# A nanobody at the tryptophan site of a UPF0102 protein

A tryptophan in a loop just beyond a helix marks this site on the target, UPF0102 protein C8D92_10115 from Gammaproteobacteria. All structures and outcomes here come from computer predictions assessed at the interface, not from measurements.

Target sequence: MTQQPREGRRQTGQAAEEAAERYLRRRGLRIVSRNFHCRGGEVDIIGYDEKQLVFVEVRYRGQGSLEGALESVTVRKQQRLIRAASWFLQRHRLWDTPCRFDVLAMTPGRIRRYRAQWIQNAFQVTD

Starting nanobody: QVQLQESGGGLVQAGGSLRLSCAASERLSSLYSVGWFRQGPGKEREFAAAIILFVDFTYYADSVKGRFTISRDNDKNTVYLQMNSLKPDDTAVYYCAASKKFLFSAVPPSSNKKYWGQGTQVTVSS

Predicted starting complex, target first:
């Protein structure tokens, strides 16, 4: 049913990641790390929005994407993002740095262009 | 408001152990993280240890790594700091602090005073 050829997906993923980085840079994010991996966690893009450290999960929505897949990041995925952020903060001794978690939804646009939806503070329990 | 109360401090000989408790006024599941900070005589407050409750991720300052262990008990709404191999340099007032928001940091920042305990004294003698 879904189209996910291995070669097309690898190339599309890289192009989508590059498009995501450009989009975020245009919007003022100073990217400091990409594809950070650690035990039990990973995060696609890490950057600063002024003084705030931002951990971005890039979600690639296929053609005709389901809003359900975008509207919620699973608990497991949230845990993996938080683990990666925790390792990053520990590794770089950024104990007191304000941070947040964002989602960037990328969908195919018309010709050679992606549409991006940047959802800031995408999964946060607030007071 | 979250209220935090520390206990378990006291006087202990060098090489000894103490366990500090930080009891929260609400369920730990409503908190993002709990951290321990300490302030020694004539020193600035410094980070010692923290736990990110949502993922059970623990952090330790280099000065306490290997000697201190942070843990939690959800049924008692309490976070613990087990301090082993205590040294005179560990003498300090120990504070616990909690955060409900990712926006402030992965650990409670020292400047976030909304959810701080009152402190418990730990004195390590030779």
């Amino acid at each position: 049913m879904t189209q996910q050829p291995r070669e097309g997906r690898r190339q599309t993923g890289q192009a989508a990641e590059e498009a995501a980085e450009r989009y975020l840079r245009r919007r003022g994010l100073r990217i400091v790390s990409r594809n950070f991996h650690c035990r039990g966690g990973e995060v696609d893009i890490i950057g600063y929005d002024e003084k705030q450290l931002v951990f971005v999960e890039v979600r690639y929505r296929g053609q005709g994407s389901l809003e359900g897949a975008l509207e919620s990041v699973t608990v497991r995925k949230q845990q993996r993002l938080i683990r990666a952020a925790s390792w990053f903060l520990q590794r770089h001794r950024l104990w007191d740095t304000p941070c947040r978690f964002d989602v960037l939804a990328m969908t195919p646009g018309r010709i050679r262009r992606y549409r991006a939806q940047w959802i800031q503070n995408a999964f946060q329990v607030t007071d | 408001q979250v209220q935090l109360q520390e206990s378990g401090g006291g006087l202990v000989q060098a090489g000894g152990s103490l366990r500090l408790s930080c009891a929260a006024s609400e369920r730990l599941s409503s908190l993002y993280s709990v951290g321990w900070f300490r302030q020694g005589p004539g020193k600035e407050r410094e980070f010692a240890a923290a736990i990110i409750l949502f993922v059970d991720f623990t952090y330790y300052a280099d000065s306490v790594k290997g000697r201190f262990t942070i843990s939690r008990d959800n049924d008692k709404n309490t976070v613990y700091l087990q301090m082993n191999s205590l040294k005179p340099d560990d003498t300090a007032v120990y504070y616990c602090a909690a955060s409900k928001k990712f926006l402030f940091s992965a650990v409670p920042p020292s400047s976030n005073k909304k959810y701080w305990g009152q402190g418990t004294q730990v004195t390590v003698s030779s």

Numbering is sequential along each chain, and residues belong to the nanobody unless marked as the target's. Each mutant is built from and compared with the current lead, initially the starting nanobody.

## The binding loops CDR2 and CDR3

Problem: Pro108 in CDR3 has no steady target contact. What does p.Pro108Ile do?

Solution: Computed binding stays about level, and the replacement is not kept. Ile108 reaches target Trp95 and Asp96, but the pose shifts, and contacts lost by Phe54 and Ser105 may cancel the gain.

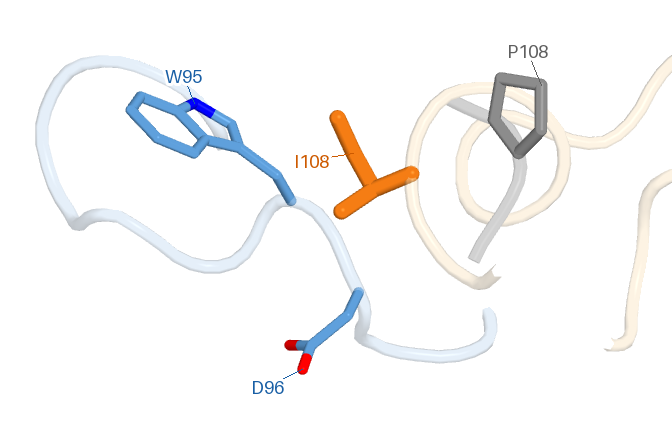
Replacement p.Pro108Ile, old side chain gray and new orange, with target Trp95 and Asp96 in blue. Throughout, dashed lines are the polar contacts of just the one model drawn; the text follows the consensus of the predictions, so the two can differ.

Problem: Phe57 in CDR2 rests on target Ser86 and Trp87. In CDR3, Lys100 meets target Asp127, and Phe102 meets target Ile82 and Phe101. What follows from p.Phe57Gln, p.Lys100Ser and p.Phe102Val?

Solution: Computed binding falls sharply. No reliable pose emerges, plausibly because removing both rings strips away hydrophobic contact.

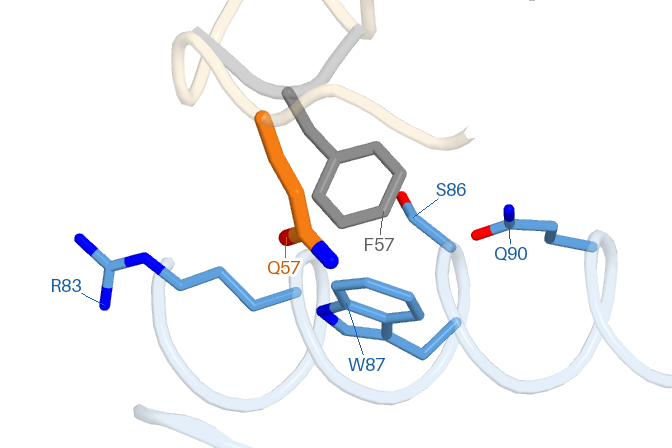
Replacement p.Phe57Gln with target Ser86 and Trp87.

Problem: Tyr59 in CDR2 hydrogen-bonds to the backbone of target Ser86 and touches target Gln90 and Trp95. In CDR3, Ser105 bonds to the backbone of target Trp95, while Ala106 lacks a steady partner. How do p.Tyr59Asn, p.Ser105Arg and p.Ala106His fare?

Solution: This is a far poorer predicted binder, with no dependable placement. The larger CDR3 side chains may crowd the target's tryptophan loop.

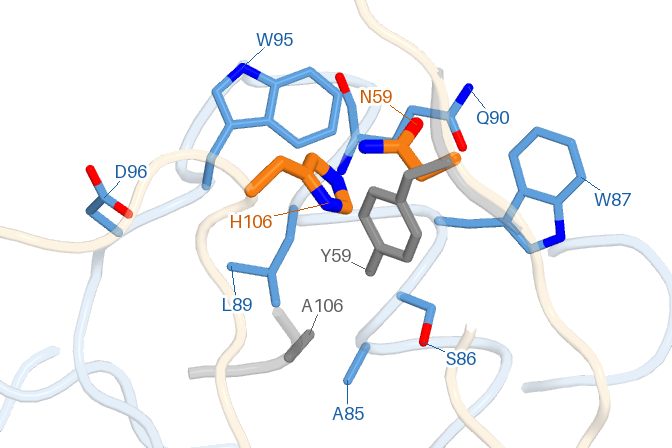
Replacements p.Tyr59Asn and p.Ala106His laid onto the earlier pose, with target Ser86 and Trp95.

Problem: Lys101 in CDR3 grazes target Val125 and Thr126. Does p.Lys101Tyr matter?

Solution: It is predicted to be harmless but no real help, so the current lead stays. Tyr101 lies against target Gln124, probably too peripheral to add much.

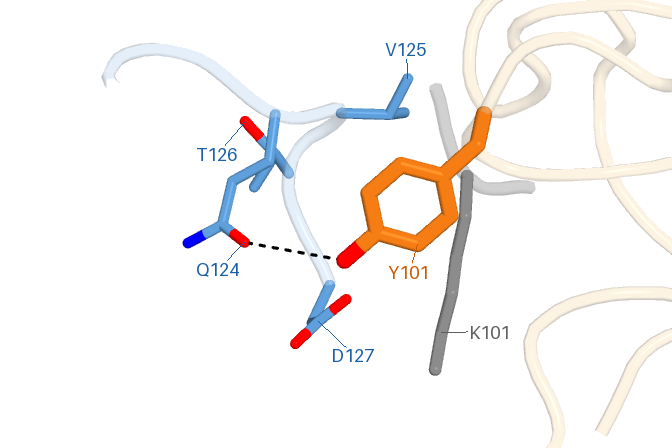
Replacement p.Lys101Tyr with target Gln124 through Asp127.

Problem: Phe57 covers target Ser86 and Trp87, and Phe104 in CDR3 brushes target Asp96, Thr97 and Cys99. What about p.Phe57Ile with p.Phe104Tyr?

Solution: The pair is expected to hurt badly, and the pose becomes uncertain. Branched isoleucine may be a poor substitute for a flat ring, though the new hydroxyl could also contribute.

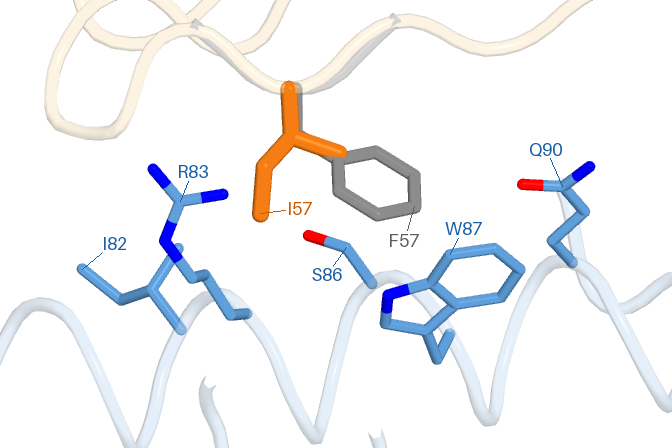
Replacement p.Phe57Ile laid onto the earlier pose, with target Ser86 and Trp87.

Problem: Beside those same Phe57 and Phe104 contacts, Leu103 in CDR3 skims target Pro98 and Cys99. What do p.Phe57Thr, p.Leu103Gln and p.Phe104Thr do?

Solution: They are predicted to diminish binding greatly. No convincing complex forms, perhaps because three polar side chains offer too little greasy surface to bury.

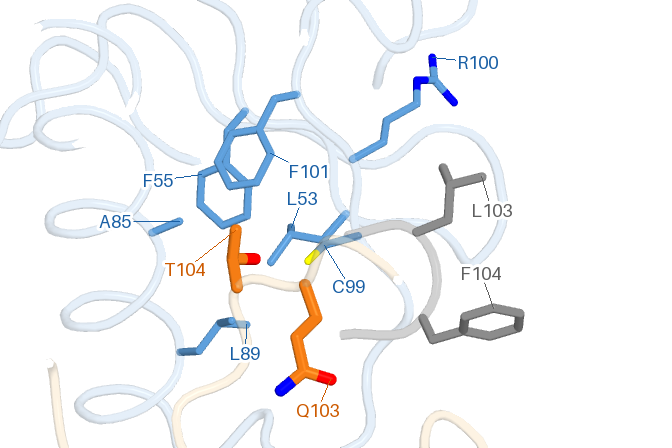
Replacements p.Phe104Thr and p.Leu103Gln laid onto the earlier pose, with target Cys99 and Phe101.

Problem: Phe57 sits on the target helix, Lys100 meets target Asp127, and Pro109 in CDR3 has no steady contact. How do p.Phe57Ile, p.Lys100Arg and p.Pro109Gln compare?

Solution: Computed binding goes down steeply, leaving no trustworthy pose. Loss of Phe57 is a recurring suspect, although it is not isolated.

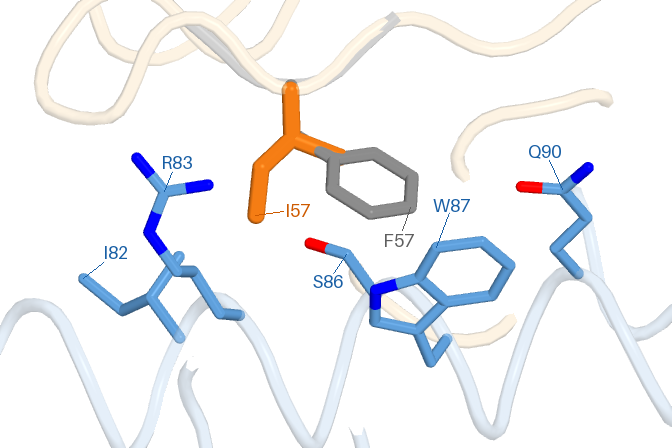
Replacement p.Phe57Ile laid onto the earlier pose, with target Arg83, Ser86 and Trp87.

## Where the target helix meets the loop

Problem: Tyr59 lies among target Ser86, Gln90 and Trp95, bonding to the serine's backbone. What does p.Tyr59Leu do alone?

Solution: It is predicted to boost binding, and this mutant becomes the current lead. Leu59 gives up the hydrogen bond but still touches target Gln90 and Trp95, while Tyr60 gains a backbone hydrogen bond to target Gln90. The shorter hydrophobic side chain may let CDR2 settle closer.

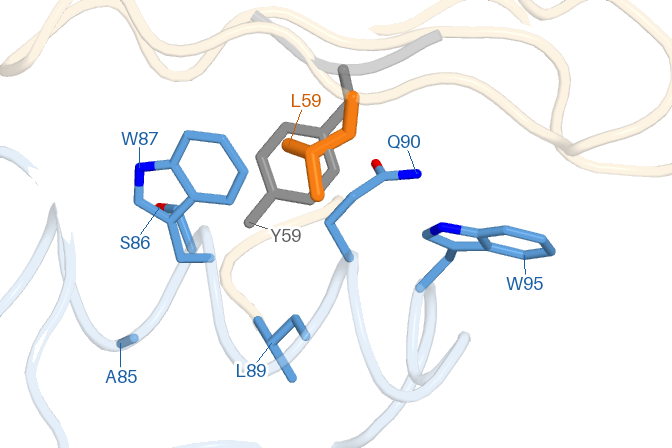
Replacement p.Tyr59Leu with target Ser86, Gln90 and Trp95.

Problem: Phe57 still contacts target Ser86 and Trp87, and Lys101 now meets target Asp127. What comes of p.Phe57Tyr with p.Lys101Gln?

Solution: The mutant is a poorer predicted binder. In a shifted pose, Tyr57 keeps target Ser86 but loses target Trp87, and Gln101 only brushes target Gln124. The added hydroxyl or the lost charge could be responsible.

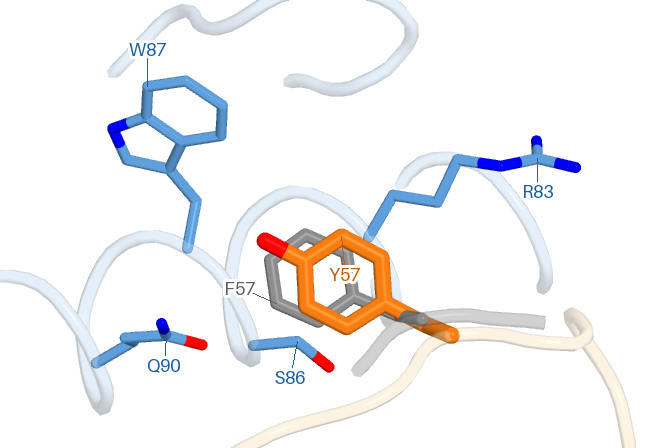
Replacement p.Phe57Tyr with target Ser86 and Trp87.

Problem: Tyr32 in CDR1 touches target Val125, and Leu59 touches target Gln90 and Trp95. What happens with p.Tyr32Leu and p.Leu59Arg?

Solution: Together they are predicted to be very harmful, and the nanobody cannot be placed reliably. A long, charged arginine may fit badly where leucine sits, though losing Tyr32 could matter too.

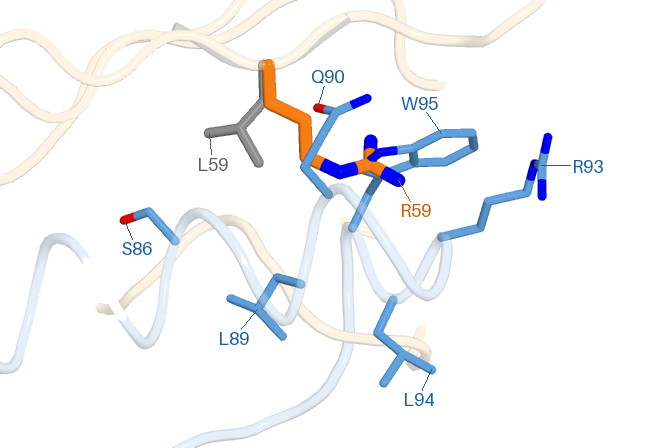
Replacement p.Leu59Arg laid onto the earlier pose, with target Gln90, Arg93 and Trp95.

Problem: Phe57 and Leu59 together cover target Ser86, Trp87, Gln90 and Trp95, while Tyr115 in CDR3 now lacks steady contact. What of p.Phe57Tyr, p.Leu59Ile and p.Tyr115Phe?

Solution: Computed binding drops a long way, with no clear pose. All three replacements are conservative, which suggests that exact shape matters here.

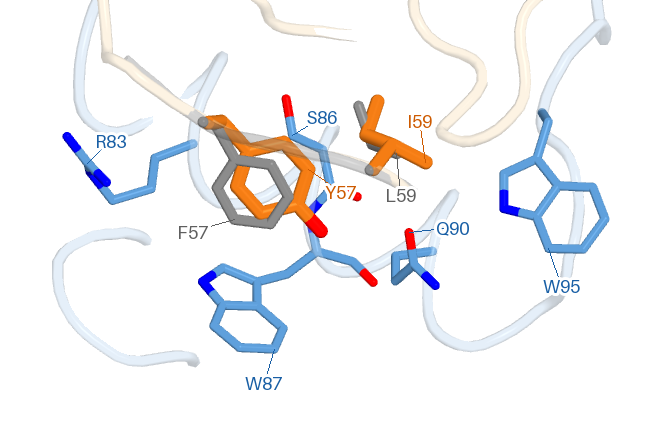
Replacements p.Phe57Tyr and p.Leu59Ile laid onto the earlier pose, with target Trp87 and Trp95.

## The target's hydrophobic patch and its rim

Problem: Phe104 now shares a backbone hydrogen bond with target Cys99, and Pro109 leans on target Asp96. How do p.Phe104Leu and p.Pro109Arg fare?

Solution: Computed binding goes up greatly, making this the current lead. The pose shifts, and Leu104 nestles among target Ala85, Ser86, Leu89, Trp95, Cys99 and Phe101. Arg109 forms a salt bridge with target Asp96 and hydrogen-bonds to its backbone. Phe57 and Pro108 gain contact with target Trp95, although Phe47 loses it and the Tyr60 bond disappears. Hydrophobic burial and charge pairing may both contribute.

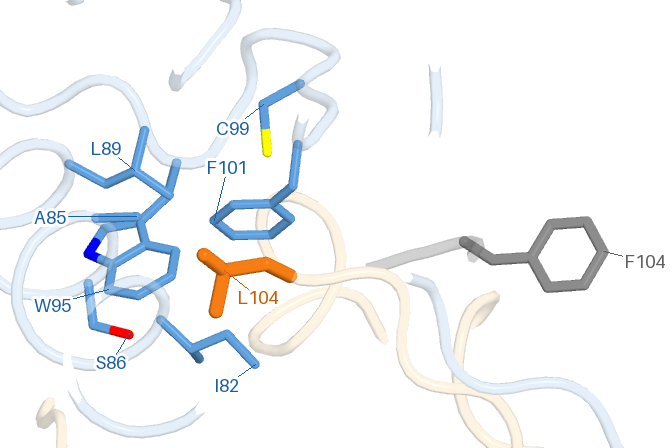
Replacement p.Phe104Leu, the old binder laid onto the new pose, with target Leu89, Trp95 and Phe101.

Problem: Leu104 occupies that patch, and Pro108 rests against target Trp95. What do p.Leu104Trp and p.Pro108Gly do?

Solution: They are expected to hurt greatly. Trp104 lies toward target Phe123 and Val125, and both new residues make backbone hydrogen bonds, but the Arg109 salt bridge is lost. Tryptophan may be too large for leucine's niche, and glycine may loosen the loop.

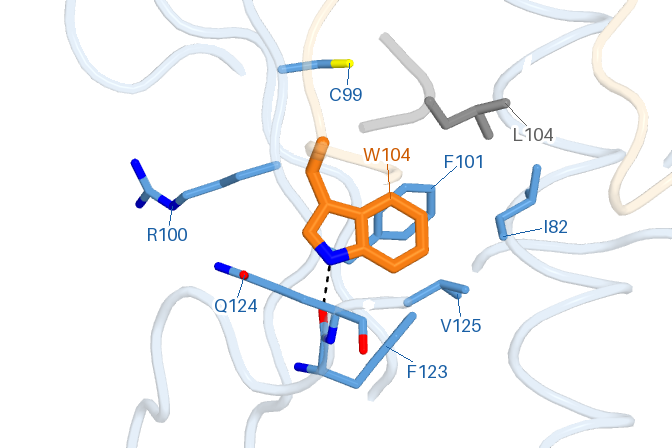
Replacement p.Leu104Trp, the old binder laid onto the new pose, with target Phe101 and Phe123.

Problem: Tyr32 touches target Val125, while Leu31 in CDR1 and Ser110 in CDR3 have no steady partners. What follows from p.Leu31Ile, p.Tyr32Phe and p.Ser110Glu?

Solution: The trio is predicted to be helpful and is carried forward. Phe32 only grazes target Ile82 and the others make no steady contact, so their own contacts do not explain the gain. It may be indirect: Leu104 now reaches target Ile82, Ser105 bonds to the backbone of target Cys99, and Val107 meets target Trp95.

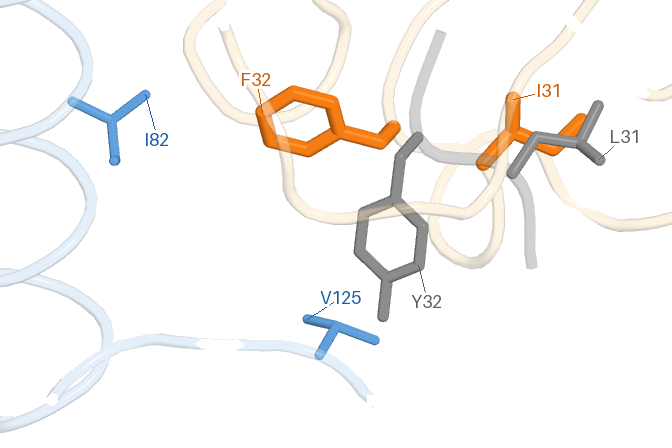
Replacements p.Tyr32Phe and p.Leu31Ile with target Ile82 and Val125.

## The start of the target helix

Problem: Phe54 in CDR2 lies across target Val75, Gln78, Gln79 and Ile82. Pro108 touches target Trp95, and Ser33 in CDR1 has no steady contact. What about p.Ser33Ala, p.Phe54Lys and p.Pro108Val?

Solution: The result is a much poorer predicted binder. Ala33 stays out of contact and Val108 keeps target Trp95, but Lys54 merely skims target Gln79, making the lost ring the likeliest cause.

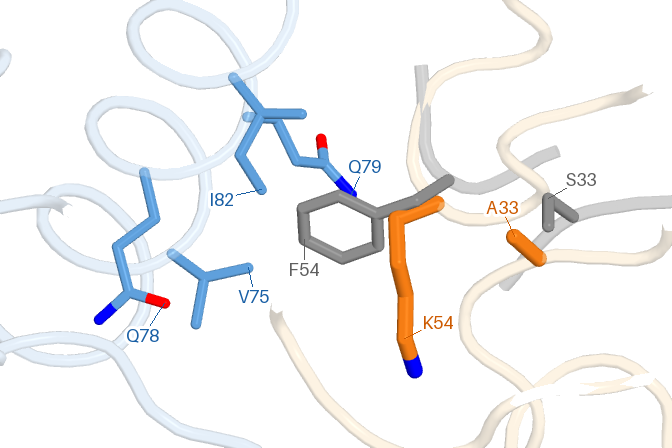
Replacements p.Phe54Lys and p.Ser33Ala with target Val75, Gln78, Gln79 and Ile82.

Problem: Phe54 covers the target helix, nearby Asp56 brushes target Arg83, and Leu104 fills the hydrophobic patch. How do p.Phe54Trp, p.Asp56Tyr and p.Leu104Ala compare?

Solution: They are predicted to diminish binding severely. Trp54 keeps most of the helix contact and Tyr56 remains marginal, but Ala104 hardly reaches target Trp95 and Cys99. An underfilled patch is a plausible cause.

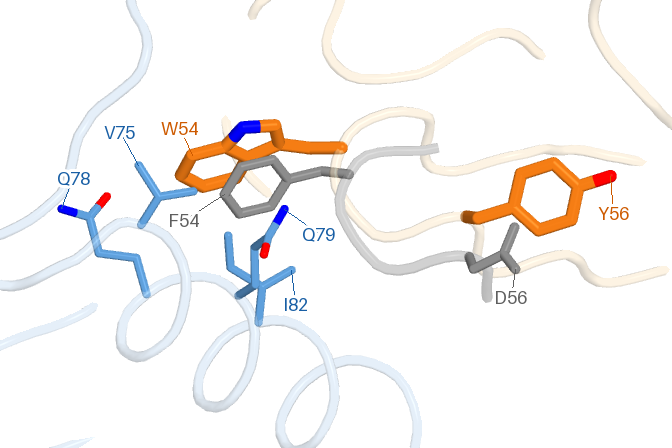
Replacements p.Phe54Trp and p.Asp56Tyr with target Val75, Gln78 and Ile82.

Problem: Besides covering the helix, Phe54 makes a backbone hydrogen bond to target Gln79. What does p.Phe54Lys do alone?

Solution: Computed binding plunges. The pose shifts, Lys54 moves to target Val125, and Ile52 and Phe57 lose target Trp95. This single replacement suffices for a large loss, suggesting that the ring holds CDR2 in position.

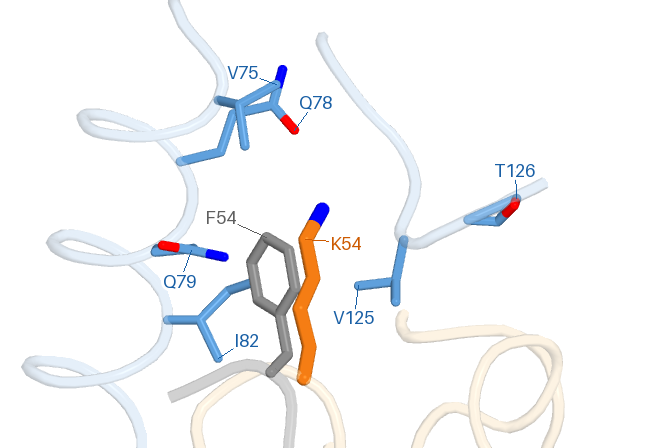
Replacement p.Phe54Lys with target Gln79, Ile82 and Val125.

Problem: With Phe54 on the target helix and Leu59 against target Trp95, what comes of p.Phe54Arg and p.Leu59Tyr?

Solution: The pair is predicted to be very harmful. Arg54 hydrogen-bonds to target Gln78 and touches target Ile82, while Tyr59 makes only glancing contact. The new bond apparently cannot make up for the lost hydrophobic fit.

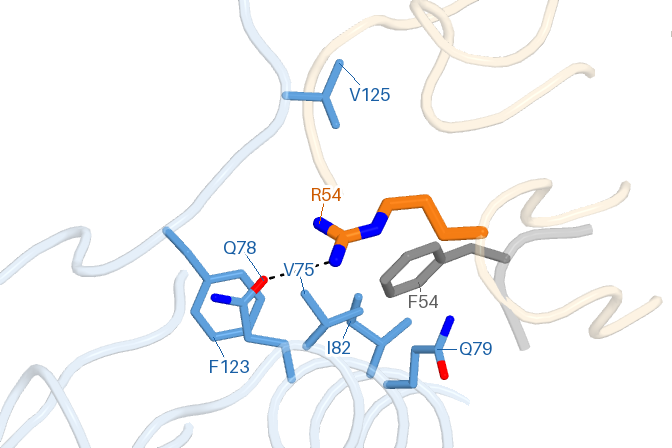
Replacement p.Phe54Arg with target Gln78 and Ile82.

## The whole interface

The best design overall, a far better predicted binder than the start, carries p.Leu31Ile, p.Tyr32Phe, p.Tyr59Leu, p.Phe104Leu, p.Pro109Arg and p.Ser110Glu.

Final nanobody: QVQLQESGGGLVQAGGSLRLSCAASERLSSIFSVGWFRQGPGKEREFAAAIILFVDFTLYADSVKGRFTISRDNDKNTVYLQMNSLKPDDTAVYYCAASKKFLLSAVPRESNKKYWGQGTQVTVSS

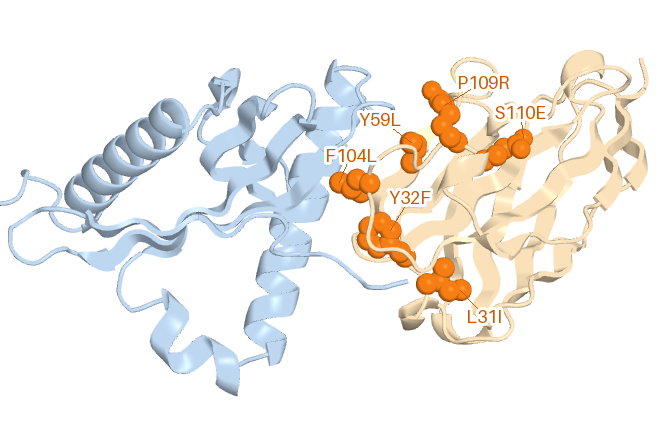
The final complex, target pale blue and binder pale orange, with side chains that differ from the start as orange spheres.

The predictions favor hydrophobic cover along the target helix and around target Trp95. In CDR2, that means phenylalanine at 54 and 57 and leucine at 59, supported by Ile52 and Val55. In CDR3, they favor leucine at 104 in the hydrophobic patch together with arginine at 109 opposite target Asp96, while residues 105 to 108 hug the tryptophan loop. Phe102 adds nonpolar contact, and framework Asp62 pairs with target Arg93.

The clearest thing to avoid is lysine at 54. Evidence from combined replacements also argues against arginine there, any of the tested substitutes for Phe57, polar or charged side chains at 59, and a residue much larger or smaller than leucine at 104.